Designing a minibinder for a Butyrivibrio XRE-family regulator

A tyrosine on a loop between helices is the lone aromatic residue in this binding site, among leucines, isoleucines, valines and scattered polar side chains. The target is a DNA-binding transcriptional regulator with an XRE-family helix-turn-helix domain, from an unclassified Butyrivibrio.

Target sequence: MKIDYVEVGKRIREFREKLDLTQEDLAFAIGTSAAYVSEMERAVKKPSLEKLYEMGEVLGVTVNDFIYPAAINDSIIAGLKSGLLKRISRYTLDEQSILLDNLDSIVNIVSTK

The binder has 69 residues and meets the target with two helices.

Starting sequence: RRRERIRRKMYENRDPFLAAAEAEAAEVREEVRREAGGAGREEREREERERLIIAILRNFNRYLDVIDA

In silico complex, binder last:
């Protein structure tokens, strides 16, 4: 497998923006310049394993979340599923039943041609 | 009383969010079709499924936002 640094850069930006961090904020946290962060996000430079690890610690993700080409959608899906389950669990059991029926309806509509 | 308002919002907002989900799914399918330059059929179908799953999950979070408001 070959690392796709264009995709790595996109994932750095996506995770950073999800946390509402500027490029300067991320650069400060990992001891580098905003220009270097911009270059990594645009795939002008290839981040070292050490820099990916440092960014992962800041962004709450792992090195694998940056580099695995099939994982970006999987990572997004896992995060959305976990967050959704936590939100649903705060409703009463009767309300959870209503929400699950509505979710099933959305899935059925989206799944039909 | 708060529970009654929440349940009313759940029912009243169901159909608008179903319609929004359907429209977004159509947009995703069209986008994947336009982007299909070098990708094979199997790759396009996988990408479509993954984007549709993401769209469903994001749509439902927005629905919960309205209910919680």
């Amino acid at each position: 497998m070959k690392i796709d640094y264009v995709e790595v850069g996109k994932r750095i930006r996506e995770f950073r923006e999800k946390l509402d961090l500027t490029q300067e904020d991320l650069a400060f946290a990992i001891g580098t310049s905003a220009a270097y962060v911009s270059e990594m996000e645009r795939a002008v430079k290839k981040p070292s394993l050490e820099k990916l690890y440092e960014m992962g610690e800041v962004l709450g993700v792992t090195v694998n979340d940056f580099i695995y080409p099939a994982a970006i959608n999987d990572s997004i899906i896992a995060g959305l599923k976990s967050g959704l389950l936590k939100r649903i669990s705060r409703y009463t059991l009767d309300e959870q039943s209503i929400l699950l029926d509505n979710l099933d309806s959305i899935v059925n509509i989206v799944s039909t041609k | 009383r708060r529970r009654e308002r929440i349940r009313r919002k759940m029912y009243e907002n169901r159909d608008p969010f179903l319609a929004a989900a359907e429209a977004e799914a159509a947009e995703v399918r069209e986008e994947v079709r336009r982007e299909a330059g070098g990708a094979g059929r199997e790759e396009r179908e996988r990408e479509e499924r993954e984007r549709l799953i993401i769209a469903i999950l994001r749509n439902f979070n927005r629905y919960l936002d309205v209910i919680d408001a």

All structures and binding outcomes here are predictions, with no measured affinities behind them. Each design mutates the reference, meaning the best binder so far, and is compared with it. Residues belong to the binder unless marked as the target's.

1. Q: What happens when Asn61 goes to Asp and Arg62 to Lys, both in helix 2? A: The modelled interface is about as good as before, so the starting binder remains the reference. Asp61 turns a hydrogen bond with target Arg87 into a salt bridge and keeps the backbone hydrogen bond, while position 62 has no steady partner either way. The new charge pair brings no evident benefit.

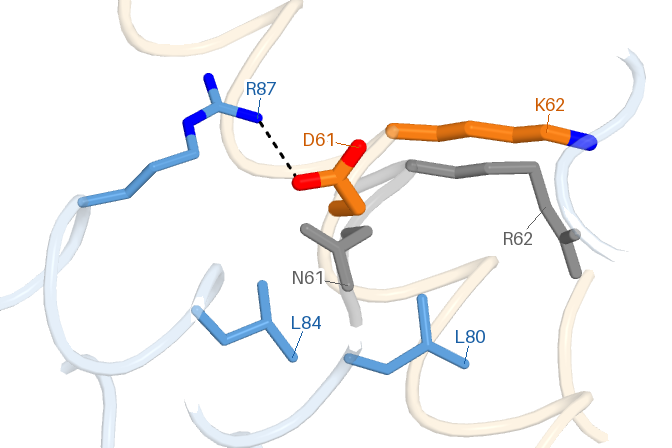
Asn61 to Asp and Arg62 to Lys, with old side chains in gray, new ones in orange, and target Leu80, Leu84 and Arg87 in blue. Each close-up shows one of several predicted models, with close polar atoms joined by dashes; the discussion ignores those that don't recur across predictions.

2. Q: How do Arg14 to Thr and Arg29 to Asn fare in helix 1? A: The calculation disfavors them. Thr14 still hydrogen bonds to target Asn102 but loses the packing against it and the bond to target Ser105. Asn29 gives up the hydrogen bond to the backbone of target Val110. Both replacements probably lack arginine's reach.

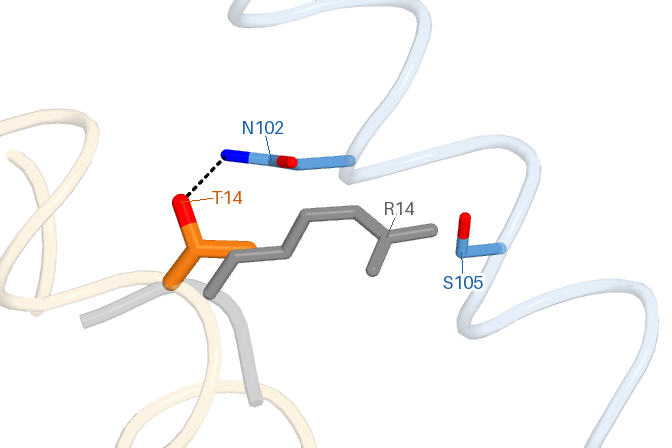
Arg14 to Thr, beside target Asn102 and Ser105.

3. Q: What if Arg14 to Thr is paired with Ile56 to Val in helix 2? A: The modelled interface deteriorates. Thr14 only grazes target Asn102, and Val56, a carbon smaller than isoleucine, keeps target Ile106 and Val110 but loses Val107. Suspicion falls again on Thr14, although it is never tested alone.

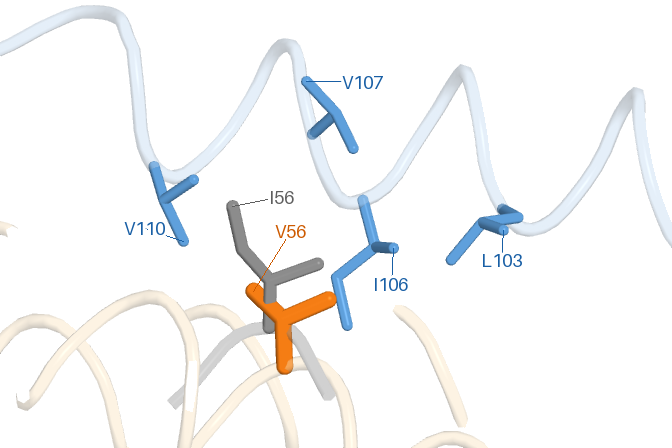
Ile56 to Val, among target Leu103, Ile106, Val107 and Val110.

4. Q: What follows from Glu22 to Gln in helix 1 and Gly37 to Ala in the connecting loop? A: The calculation has no clear preference, and the reference stays. Gln22 rests against target Ile109 as glutamate does, suggesting that this contact needs no negative charge. Position 37 has no lasting target contact in either form.

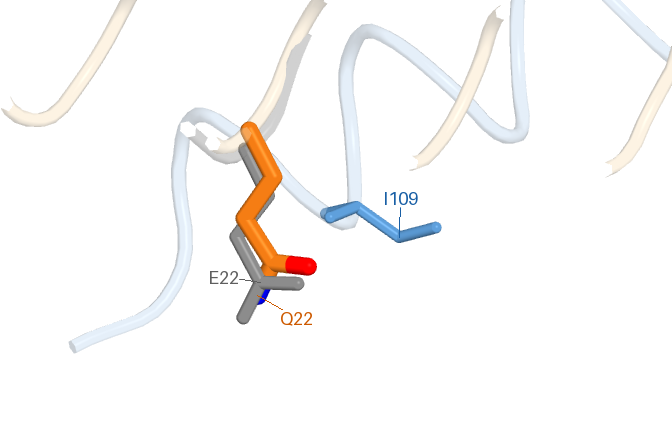
Glu22 to Gln, next to target Ile109.

5. Q: How does the binder respond to Leu18 to Tyr in helix 1 and Tyr63 to Gly in helix 2? A: This design is strongly disfavored by the calculation. In the reference, Leu18 lies against target Ser105, Ile106 and Ile109, and Tyr63 hydrogen bonds to target Asn102. The mutant cannot be placed reliably, so crowding by tyrosine and helix loosening by glycine remain conjectures.

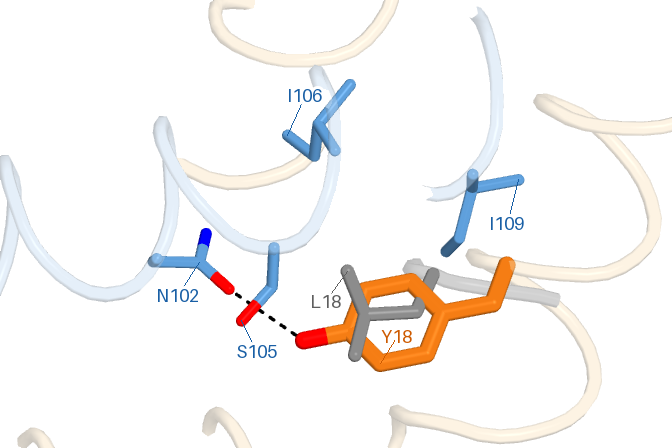
Leu18 to Tyr, with target Asn102, Ser105, Ile106 and Ile109.

6. Q: What about Arg3 to His in helix 1 with Glu47 to Gln in helix 2? A: The pair is disfavored. His3 hardly reaches target Glu95, which loses its salt bridges to both Arg3 and Arg7. Gln47 drops a faint contact with target Asn73. Either mutation could be responsible.

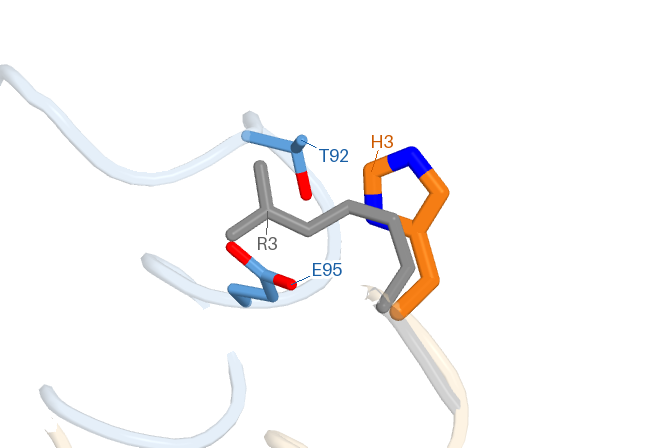
Arg3 to His, near target Thr92 and Glu95.

7. Q: What comes of Arg29 to Phe and Leu64 to Phe, one on each helix? A: The modelled interface deteriorates sharply. Phenylalanine cannot supply Arg29's hydrogen bond to the target backbone, and it may be too bulky where Leu64 fits among target Arg87, Tyr91 and Leu99. No trustworthy arrangement of the complex emerges to check either idea.

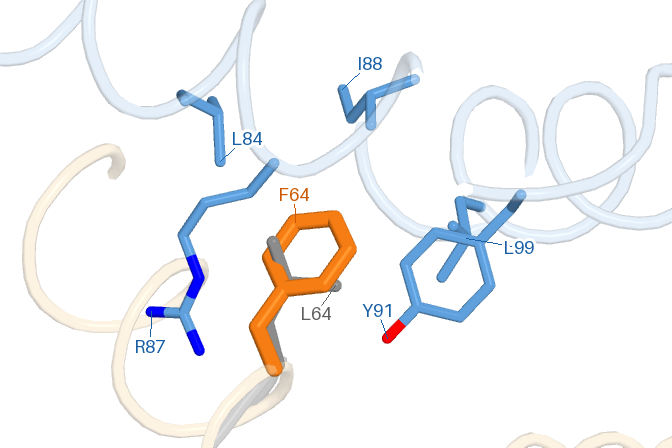
Leu64 to Phe, with target Leu84, Arg87, Ile88, Tyr91 and Leu99.

8. Q: Where do Ile54 to Leu and Leu64 to Met, both in helix 2, lead? A: The calculation disfavors this design. Leu54 keeps target Ile76 and Ile77 but loses Asn73. Met64 stays against target Arg87 and Tyr91, adds a backbone hydrogen bond to the former, and exchanges target Leu99 for Ile88. Since both mutations preserve hydrophobicity, shape seems to matter.

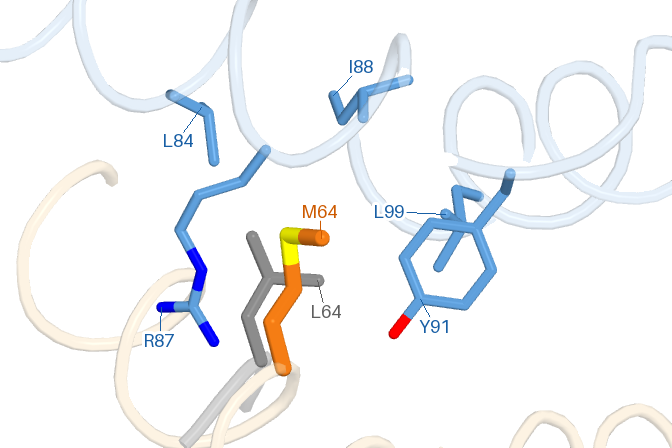
Leu64 to Met, with target Leu84, Arg87, Ile88, Tyr91 and Leu99.

9. Q: What if Arg3 to His comes with Glu50 to Asp in helix 2? A: The modelled interface improves, and this design becomes the reference. Asp50 loses a hydrogen bond to target Asn73 but still nestles against it and now meets target Ile77, although the like-charged target Asp74 remains close. The salt bridges to target Glu95 vanish again, while Arg7 gains contact with target Ile98. Comparison with design 6 points toward the shorter acid as the helpful mutation, without proving it.

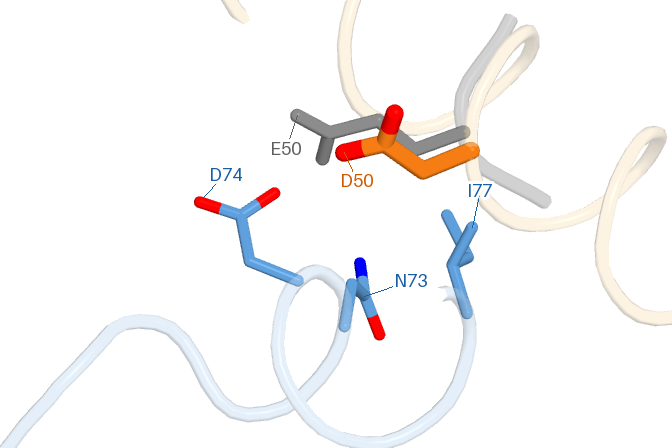
Glu50 to Asp, beside target Asn73, Asp74 and Ile77.

10. Q: On this new reference, what do Asp50 to Gln and Ile54 to Glu do? A: They are heavily disfavored by the calculation. Both positions lose their packing around target Asn73 and Ile77 and merely brush target Ile76. Glu47's hydrogen bond to target Asn73 and Arg58's contact with target Leu80 also go. A charge facing hydrophobic side chains plausibly unsettles this stretch of helix 2.

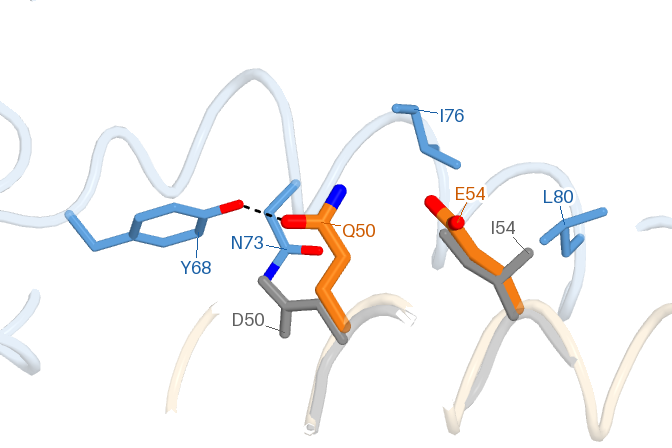
Asp50 to Gln and Ile54 to Glu, with the old binder overlaid on the new pose near target Tyr68, Asn73, Ile76 and Leu80.

11. Q: How do Leu57 to Met and Arg62 to Lys fare in helix 2? A: The modelled interface deteriorates. Met57 touches target Leu80 and Lys81 just as leucine does, and position 62 remains unengaged. Elsewhere, Ile54 gains target Leu80 and Phe60 loses target Ile106. These contacts do not clearly explain the result.

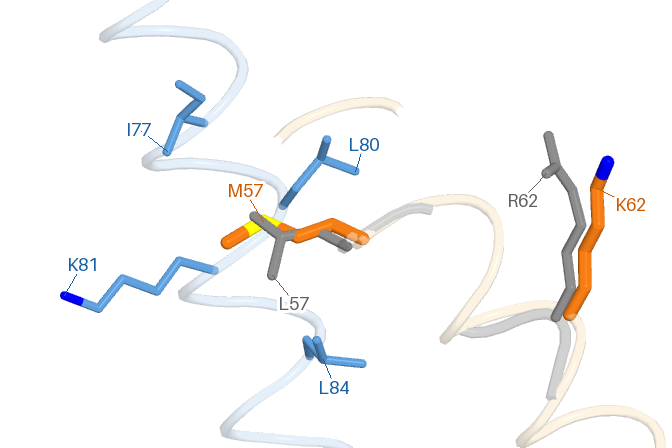
Leu57 to Met and Arg62 to Lys, with the old binder overlaid on the new pose near target Ile77, Leu80, Lys81 and Leu84.

12. Q: What is the effect of Glu47 to Gln and Ile67 to Ala, far apart on helix 2? A: The calculation strongly disfavors the pair. Glu47's hydrogen bond to target Asn73 fades to a glancing contact, and the small Ala67 scarcely reaches target Tyr91, which isoleucine covers. Loosening both ends of the helix's contact surface may explain the size of the loss.

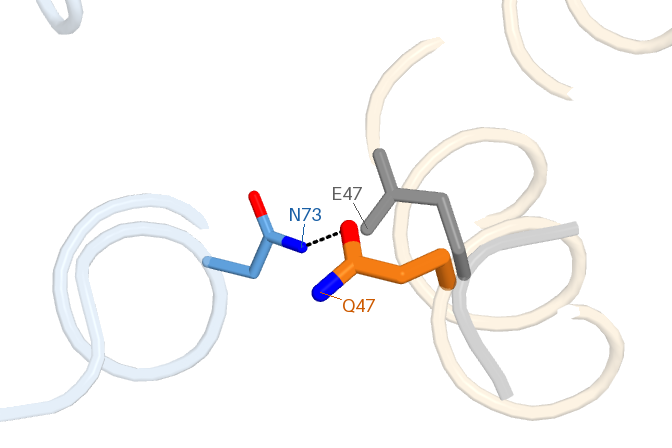
Glu47 to Gln, next to target Asn73.

13. Q: What about Arg2 to Gln in helix 1 with Ile54 to Val in helix 2? A: The modelled interface deteriorates greatly. Gln2 loses a marginal contact with target Glu95. Val54, like Leu54 earlier, holds target Ile76 and Ile77 but misses Asn73. This hints that isoleucine fits particularly well, though such small contact changes hardly account for so large an effect.

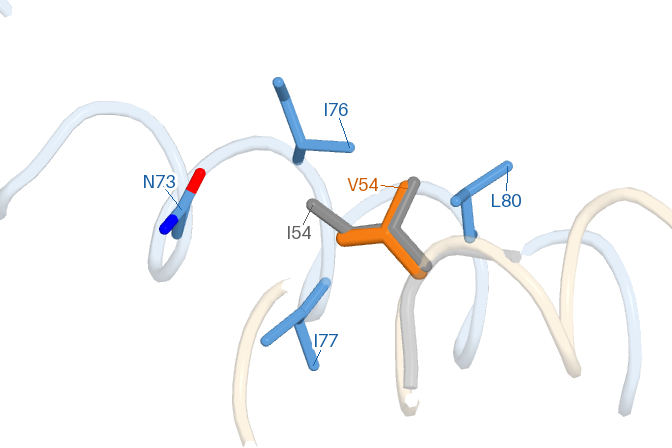
Ile54 to Val, among target Asn73, Ile76, Ile77 and Leu80.

14. Q: What happens with Glu22 to Lys in helix 1 and Asn61 to Leu in helix 2? A: This design is favored by the calculation and becomes the reference, retaining His3 and Asp50. Lys22 keeps the contact with target Ile109 despite its reversed charge. Leu61 trades hydrogen bonds to target Arg87 for packing against target Leu84. Covering that hydrophobic residue may help, but so may the charge change at position 22.

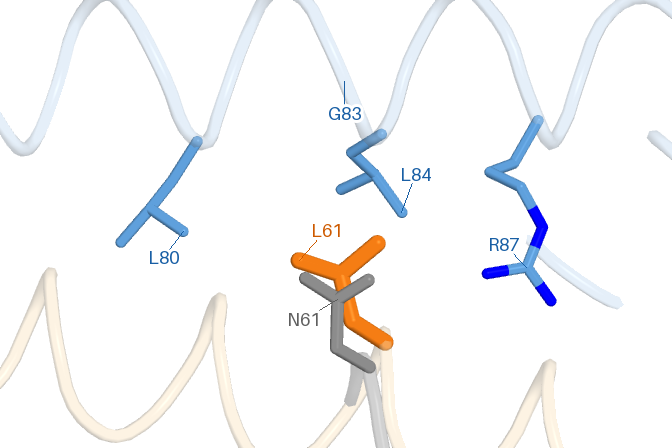
Asn61 to Leu, with target Leu80, Gly83, Leu84 and Arg87.

15. Q: What follows from Ala36 to Met in the loop and Tyr63 to Phe in helix 2? A: The calculation disfavors them. Neither residue at position 36 engages the target steadily. Phe63 settles against target Leu99 but lacks the hydroxyl that bonds to target Asn102, a likely cost. Arg46's salt bridge to target Asp74 also disappears.

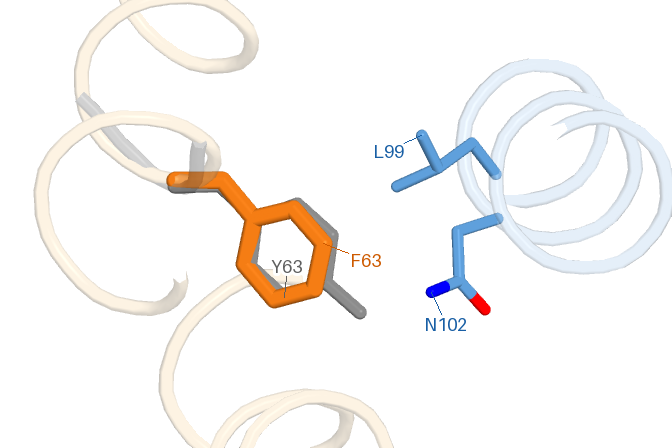
Tyr63 to Phe, beside target Leu99 and Asn102.

16. Q: How does the binder respond to Arg29 to Glu in helix 1 and Arg46 to Phe in helix 2? A: Its modelled interface deteriorates. Glu29 and Glu48 form salt bridges with target Lys113, but the hydrogen bond to the backbone of target Val110 is gone, and Phe46 cannot pair with target Asp74. The new charge pairs apparently do not make up for the arginines.

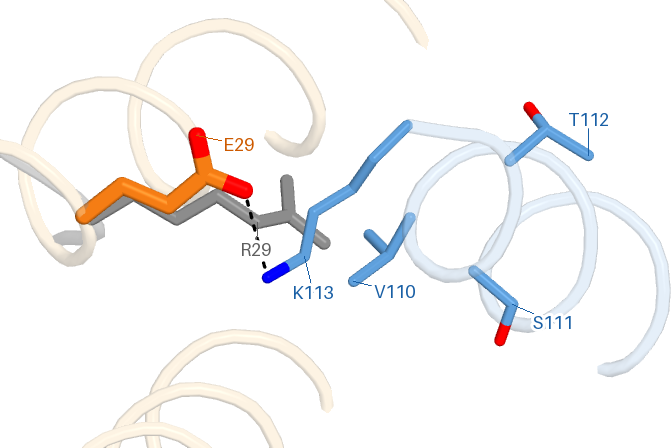
Arg29 to Glu, with target Val110, Ser111, Thr112 and Lys113.

17. Q: What comes of Gly37 to Ala in the loop and Leu61 to Glu in helix 2? A: The modelled interface holds roughly level, and the reference is kept. Ala37 again finds no steady partner. Glu61 lies against target Leu84 as leucine does, probably through its methylene groups, so reaching that residue may matter more than being wholly nonpolar.

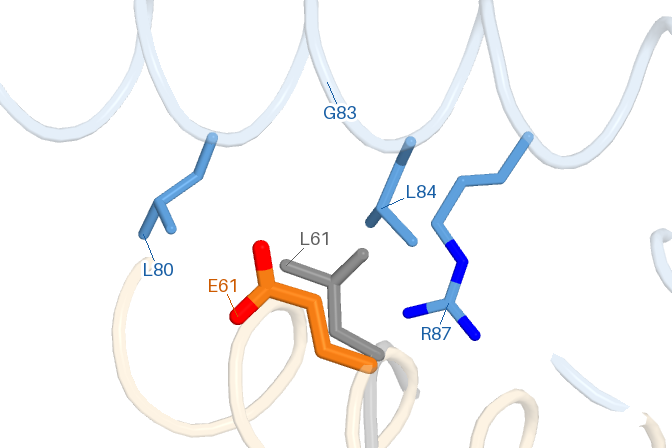
Leu61 to Glu, with target Leu80, Gly83, Leu84 and Arg87.

The best binder overall is design 14, which carries Arg3 to His, Glu22 to Lys, Glu50 to Asp and Asn61 to Leu. The calculation strongly favors it over the start and predicts its interface with confidence.

Final sequence: RRHERIRRKMYENRDPFLAAAKAEAAEVREEVRREAGGAGREEREREERDRLIIAILRNFLRYLDVIDA

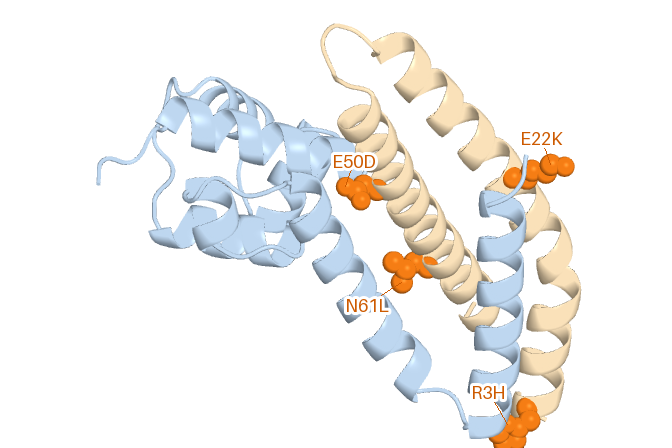
The final complex, with the target in pale blue, the binder in pale orange and the side chains that differ from the start as orange spheres.

Against this target, the predictions favor a closely fitted hydrophobic face. On helix 2, Ile54 and Leu57 cover the target's surface from Asn73 to Lys81, Ile56 meets target Ile106, Val107 and Val110, and Phe60 spans target Leu84, Leu99 and Leu103. Leu64 and Ile67 join Ile6 and Met10 of helix 1 around target Tyr91, while Leu18 lies against target Ile106. Position 61 accepts leucine or glutamate against target Leu84, and position 22 accepts several long polar side chains against target Ile109.

Around that face, the predictions favor polar groups with suitable reach: Arg14 and the Tyr63 hydroxyl at target Asn102, Arg29 at the backbone of target Val110, and Glu47 and the short Asp50 at target Asn73. In the final model, Asp65 and Asp68 also pair with target Arg87, Arg46 with target Asp74, and Arg58 with target Asp20.

Because the mutations come in pairs, the warnings for single positions are inferences. The calculation disfavors designs that put aromatic rings at positions 18, 29, 46 or 64, shorten Arg14 or Ile67, remove the Tyr63 hydroxyl, swap Leu57 or Leu64 for methionine, or replace Ile54, even with its closest chemical relatives.